# Changes to a nanobody against osmotically-inducible protein Y

The nanobody covered one face of a helix, the loop after it and the start of a strand on osmotically-inducible protein Y from unclassified Acidobacteriota. All structures and effects described here came from computed predictions of the interface, and none was measured.

Target sequence: MITRQLVRRTAAAITIAWLLPLMFAACGKTVGETIDDATITARVKTALLNDPQVGGMKIDVDTTQGVVTMSGTVKDRAEETRAVELARKTPGVKDVKSTLQVNPQ

Starting nanobody: QVKLEESGGGSVQTGGSLRLTCAASGRISSNYWMGWFRQAPGKEREFVSGIAILLGIAGYADSVKGRFTISRDNAKNTVDLQMNSLKPEDTAIYYCAAIDLSGAVSRNSDNVYWGQGTQVTVSS

Backbone model:
Amino acid sequence: MITRQLVRRTAAAITIAWLLPLMFAACGKTVGETIDDATITARVKTALLNDPQVGGMKIDVDTTQGVVTMSGTVKDRAEETRAVELARKTPGVKDVKSTLQVNPQ
Amino acid sequence: QVKLEESGGGSVQTGGSLRLTCAASGRISSNYWMGWFRQAPGKEREFVSGIAILLGIAGYADSVKGRFTISRDNAKNTVDLQMNSLKPEDTAIYYCAAIDLSGAVSRNSDNVYWGQGTQVTVSS
């Protein structure tokens, strides 16, 4: 009269524990393009050099995990804005931080 | 040290075509930008076209878009400028330039390598 069906539930708990590490490993990825930082840096530098407005300004570009930091000197805020725009529209760029200094001369 | 040698200049009639070649030698790396500039009499040197050698990303001045094509041959370390539908205002000395992308970039820095220039003349 008494039916015991409790014995085979332990396998489900073990499989859940094994899957949790894999879910955490996948959690940090986004759907979309992944481009390494060196390629992003080269793309941004190329866009600056090809631009009529800012190609004559001395600008350094560093990229860390898709975040571009721009340093150097531009002649006014319009050129800073142009340089930041060129970086933002470069494929793979997640954010742009400008440390550009404005020197009218 | 990088040395640049231009070739392919000459005279052509309006509507004609020329192909310029810039050969790079010395300590050139794959992480260079190479480009073409021109200087007409009484004018300042102006940007024409450039290309990132490794990435193949090209750019053009508005005045030459659709008429000029820049290309690279990494095996030969050359960059070509195919100039079609030439106009008298394209008459200038054309200079090849090279810039190492490993540092800060500028077309106006002392770190730009320049060729000697080649004359292009477009007659009416």

Residues were numbered sequentially along each chain, without an antibody numbering scheme. At the start, the binder's CDR2 lay against target Ala42, Arg43 and Thr46. Binder Trp33 in CDR1 met target Leu49 and Asn50, and framework Phe47 also rested on that asparagine. CDR3 reached from target Lys45 and Leu49 across the loop to Ile59 and Asp60. Each step was made on the best design so far.

1. S102T changed a CDR3 serine that only grazed target Lys45. The substitution was predicted to be about neutral for affinity and was not kept. Threonine grazed the same lysine, so its extra methyl group probably found little to rest against.

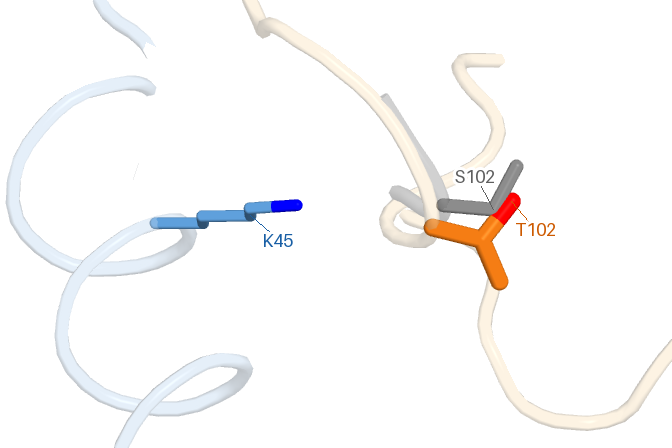
S102T beside target Lys45, with the old side chain in gray, the new one in orange and the target in blue. Dashes in these pictures mark polar contacts in a single prediction; the text goes by what most predictions agree on, which may be fewer bonds.

2. W33S, S102Y, A104Q and N108L were made together. Binder Trp33 had rested on target Leu49 and hydrogen-bonded to Asn50. In CDR3, Ser102 had grazed target Lys45, Ala104 had lain against target Lys58 and Asp60, and Asn108 had hydrogen-bonded to the backbone of target Gly56. The predicted effect on binding was a large reduction, and the set was dropped. The variant could not be placed reliably on the target. Losing the tryptophan, which offered both a broad ring and a hydrogen bond, was a plausible cause, but no change was tested alone.

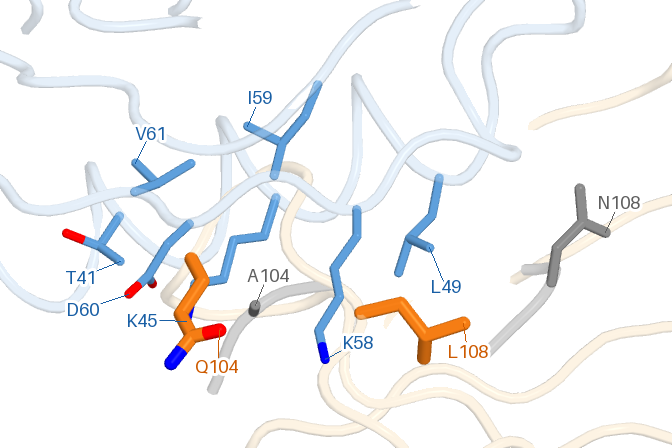
N108L and A104Q laid onto the earlier pose, near target Lys45, Leu49, Lys58, Ile59 and Asp60.

3. G50W replaced a CDR2 glycine in faint contact with target Asn50. The variant was predicted to bind far worse and was set aside. No dependable pose emerged. Glycine probably let the target helix come close, leaving too little room for an indole ring.

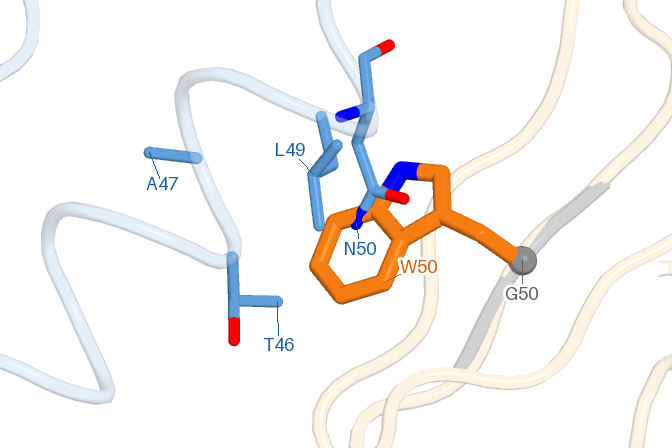
G50W laid onto the earlier pose, with target Thr46, Ala47, Leu49 and Asn50.

4. A52V enlarged a CDR2 alanine that sat against target Thr46. As modelled, it made the binder less sticky toward the target, so alanine stayed. The pose shifted and valine found no lasting partner. Binder Trp33 lost its hydrogen bond to target Asn50, while binder Leu55 and Ile57 came off target Arg43 and Thr46, respectively. A larger side chain here seemed to push its neighbours away from the helix.

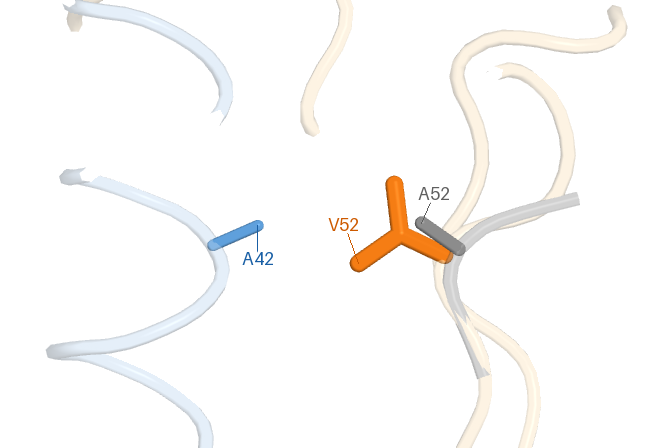
A52V near target Ala42, with the old binder laid onto the new pose.

5. N31I replaced a CDR1 asparagine that brushed target Ala42. The prediction was reduced binding, and the change was discarded. Isoleucine made no consistent contact, and the binder shifted so that its Tyr32 met target Lys45. The polar asparagine may have suited the loop's shape better than a branched, nonpolar residue.

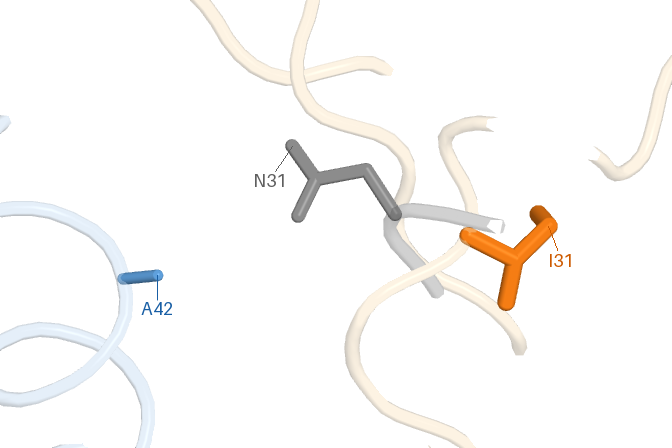
N31I beside target Ala42.

6. I53V and A58K in CDR2 were combined with R107I and N111I in CDR3. Binder Ile53 and Asn111 had lacked stable target contacts, and Ala58 had brushed target Asn50. Binder Arg107 had lain on target Leu49 and Gly55, hydrogen-bonding to their backbones and to that of Asp51. This binder was predicted to outbind the best design so far, and all four changes were carried forward. Ile107 only skimmed target Gly55 and Met57, binder Lys58 brushed target Asn50, and the other new residues had no regular partner. Elsewhere, binder Phe47 gained packing with target Pro52, binder Val105 did so with target Ile59, and binder Ser106 hydrogen-bonded to the backbone of target Met57. Better seating of these unchanged residues may have outweighed the arginine's lost bonds, though no single change could be credited.

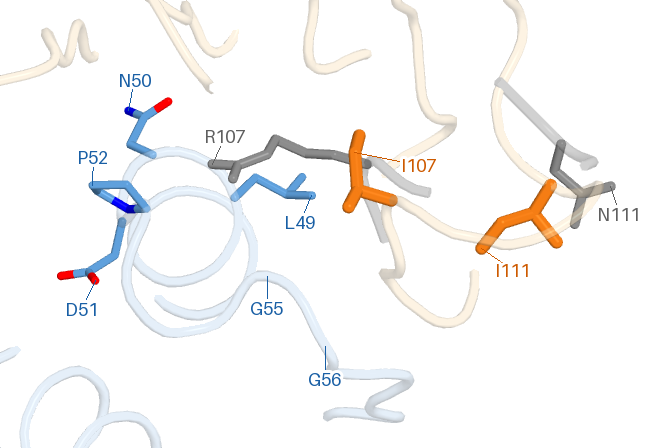
R107I and N111I, with target Leu49, Asn50, Asp51, Pro52, Gly55 and Gly56.

7. A52R, G59Y, L101Y and I107L came together. In CDR2, Ala52 had sat against target Thr46 and Gly59 had grazed target Asn50. In CDR3, Leu101 had held target Lys45 through packing and a backbone hydrogen bond, and Ile107 had skimmed target Gly55 and Met57. Judged against the best design so far, the computed effect was a large loss of binding, and none was kept. The pose was too uncertain to read. Bulkier residues facing the helix probably crowded it, as valine at binder position 52 had already seemed to do.

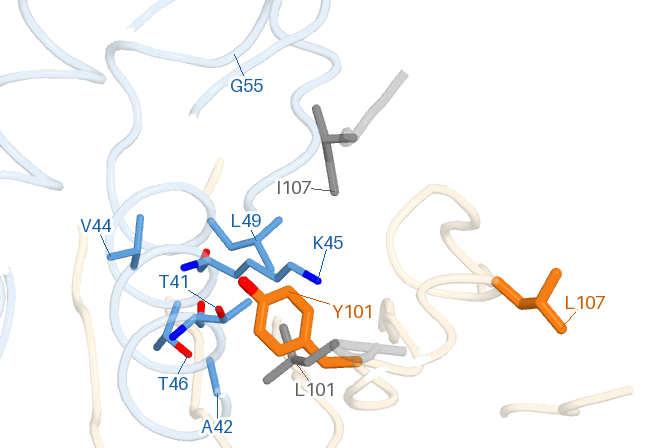
I107L and L101Y laid onto the earlier pose, near target Ala42, Lys45, Thr46, Leu49 and Gly55.

8. S29D put a negative charge on a CDR1 position with no lasting target contact. The variant was predicted to bind better and became the best design so far. Aspartate had no regular partner either, but the pose shifted: binder Val105 gained packing with target Met57, and binder Ala104 left target Asp60. The benefit was presumably indirect, and the contacts did not establish its cause.

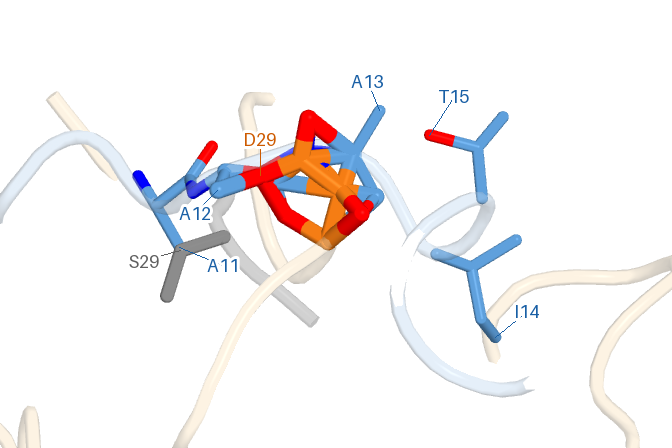
S29D with target Ala11 through Thr15, the old binder laid onto the new pose.

9. Y32Q, G59H, I111Y and Y113D spanned all three CDRs. Of the old residues, only Gly59 had reached the target with any regularity, lightly touching its Asn50. Together the changes left the binder far less sticky in the prediction and were rejected. No trustworthy pose was found. Histidine may have crowded the helix where glycine had fitted, but the other changes could equally have disturbed the loops.

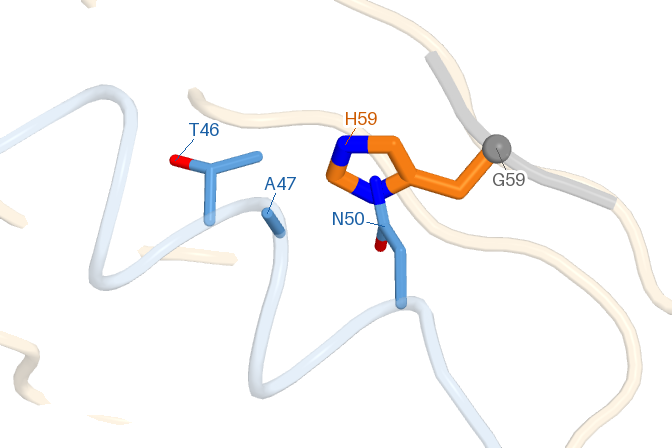
G59H laid onto the earlier pose, with target Thr46, Ala47 and Asn50.

10. L101I altered the CDR3 leucine that lay against target Lys45 and hydrogen-bonded to it through the backbone. The prediction was weaker binding, so leucine remained. Isoleucine kept the hydrogen bond but lost the packing, and in the shifted pose binder Ile107 lost a contact it had by then made with target Leu49. Since the two isomers differ in where they branch, shape probably mattered more than hydrophobicity for lying along the lysine's carbon chain.

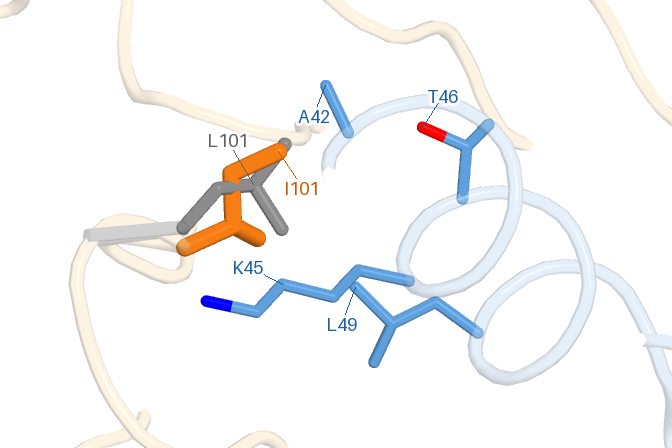
L101I among target Ala42, Lys45, Thr46 and Leu49.

11. Y32S removed the ring of a CDR1 tyrosine that had no stable target contact. The resulting binder was predicted to fall far short of the best design so far and was dropped. Serine made no lasting contact either, yet the binder took a different pose. The tyrosine may have braced the loops from within, helping to position the neighbouring Trp33.

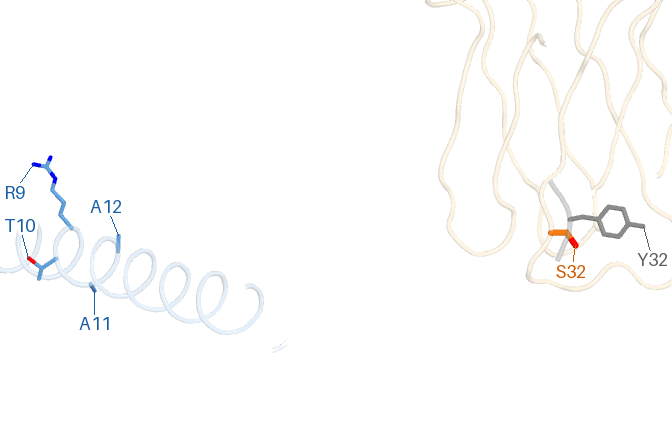
Y32S with target Arg9, Thr10, Ala11 and Ala12.

12. I57L changed a CDR2 isoleucine that rested on target Thr46. The substitution left predicted affinity about the same and was not adopted. The pose shifted and leucine settled on target Arg43, while binder Ile107 traded target Leu49 for Gly55. The exchanged contacts were apparently of similar value.

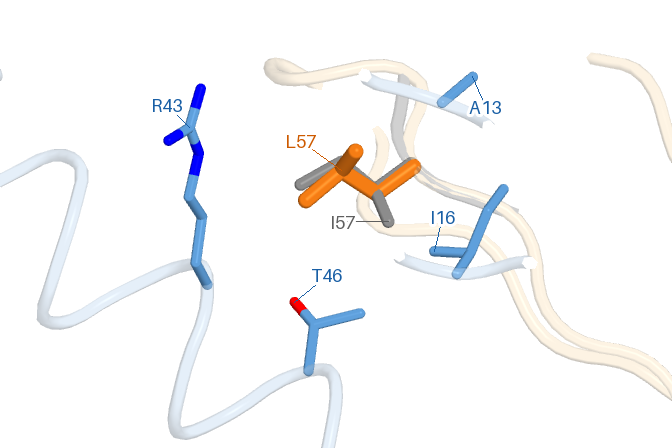
I57L with target Ala13, Ile16, Arg43 and Thr46, the old binder laid onto the new pose.

13. Y32E placed an acid at binder Tyr32, which still had no regular target partner. The effect on modelled binding was a large reduction, and tyrosine was retained. Glutamate formed no stable contact, and the binder sat differently on the target. As neutral serine had behaved similarly, loss of the tyrosine was a likelier cause than the new charge.

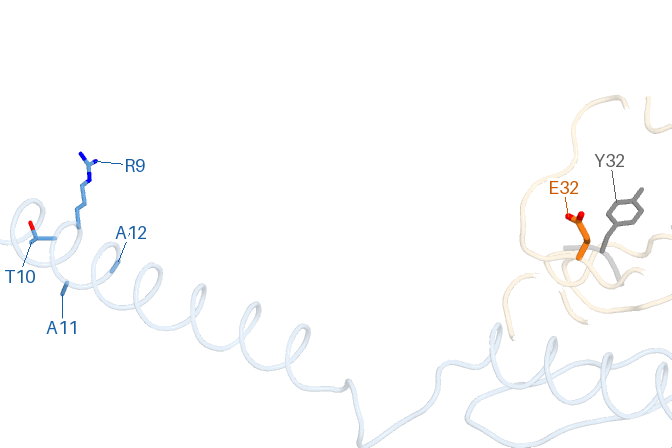
Y32E with target Arg9, Thr10, Ala11 and Ala12.

14. L55Y replaced a CDR2 leucine that leaned on target Ala42. The variant was computed to bind worse and was not kept. Tyrosine reached target Thr39 as well as Ala42. In the shifted pose, binder Trp33 met target Thr46 and binder Ala104 regained target Asp60, but binder Phe47 lost target Pro52. The larger ring may have tilted the binder away from the end of the helix, at a cost the added contacts did not repay.

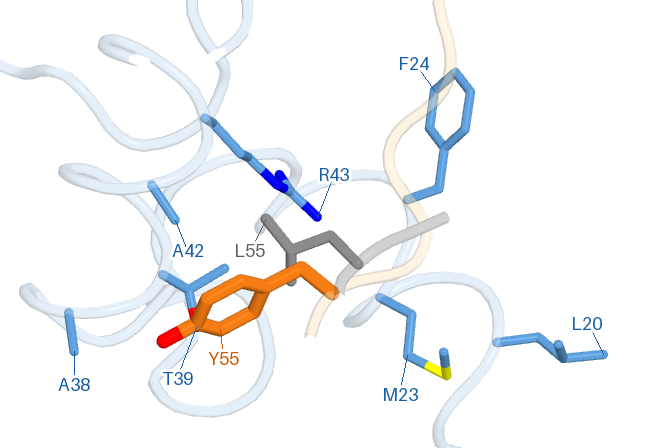
L55Y near target Phe24, Ala38, Thr39, Ala42 and Arg43.

15. S30I and Y32W in CDR1 were joined by G103R and Y113N in CDR3. Only Gly103 had held a persistent contact, a hydrogen bond from its backbone to target Lys45. This binder was predicted to underperform the best design so far and was set aside. It adopted a different pose in which none of the new residues engaged the target consistently. Glycine may have allowed a turn that arginine could not, and a positive charge would be poorly placed beside lysine, but the simultaneous replacement of binder Tyr32 and the other changes left the cause open.

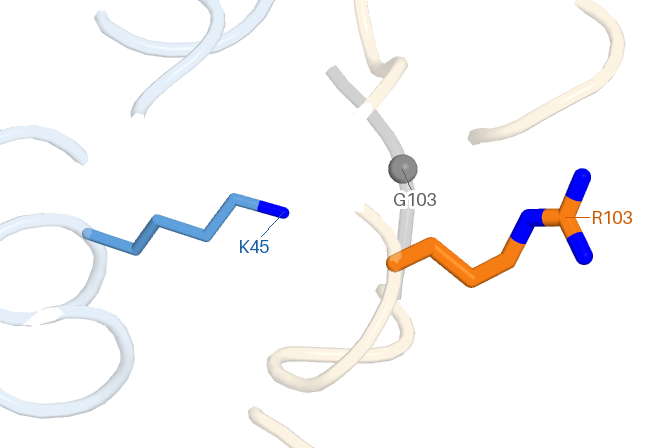
G103R beside target Lys45.

16. V112A shortened a CDR3 valine with no lasting target contact. It rendered the binder stickier in the prediction and was kept. Alanine did not engage the target either, but the pose shifted. Binder Asp110 formed a salt bridge with target Lys58, binder Ile111 lay against the same lysine, and binder Ala104 returned to target Asp60. Binder Ile107 left target Leu49, and binder Asn108 lost a hydrogen bond to the backbone of target Gly55. The smaller side chain probably let CDR3 settle around the lysine, meeting both its charged tip and its nonpolar stem.

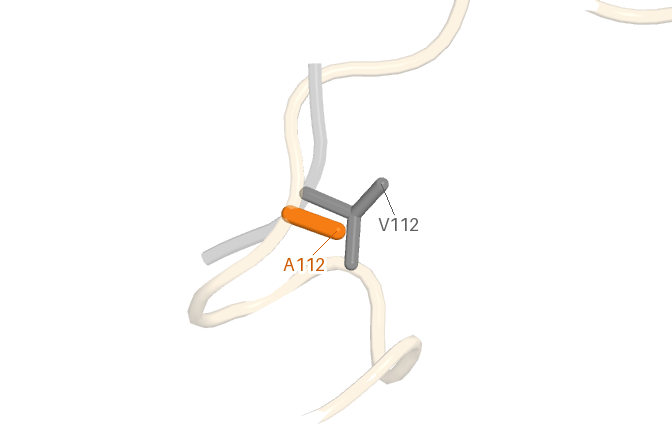
V112A, with no target residue near enough to be drawn.

The design from step 16 was the best overall, carrying S29D, I53V, A58K, R107I, N111I and V112A. It was predicted to bind far better than the starting nanobody, and its interface was modelled with confidence.

Final nanobody: QVKLEESGGGSVQTGGSLRLTCAASGRIDSNYWMGWFRQAPGKEREFVSGIAVLLGIKGYADSVKGRFTISRDNAKNTVDLQMNSLKPEDTAIYYCAAIDLSGAVSINSDIAYWGQGTQVTVSS

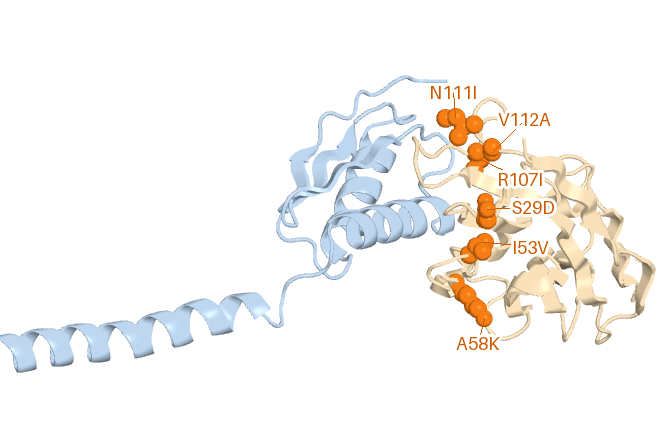
The whole final complex, with the target in pale blue, the binder in pale orange and the side chains that differ from the start as orange spheres.

Along the target helix, the predictions favored closely fitted, mostly nonpolar side chains. The binder's aromatic Trp33 and Phe47, together with Ile99, covered target Leu49, Asn50 and Pro52. Its small Ala52 and aliphatic Leu55 and Ile57 covered target Ala42 and Thr46, with leucine about as good at position 57. Target Lys45 was met by packing from binder Leu101 and by hydrogen bonds from the backbones of Leu101 and Gly103.

At the target's loop and strand, the favored design paired the backbone of binder Val105 with target Ile59 while the valine's side chain nestled among target Lys45, Leu49, Met57 and Ile59. Small binder residues flanked it, Ala104 against target Asp60 and Ser106 hydrogen-bonded to the backbone of target Met57. Target Lys58 took an acid and an aliphatic neighbour, binder Asp110 and Ile111.

The predictions disfavored added bulk at binder positions 50, 52 and 55, isoleucine at 31 or 101, and replacement of Tyr32. They favored aspartate at 29 and alanine at 112, positions without direct contacts that seemed to act through how the contacting residues were seated.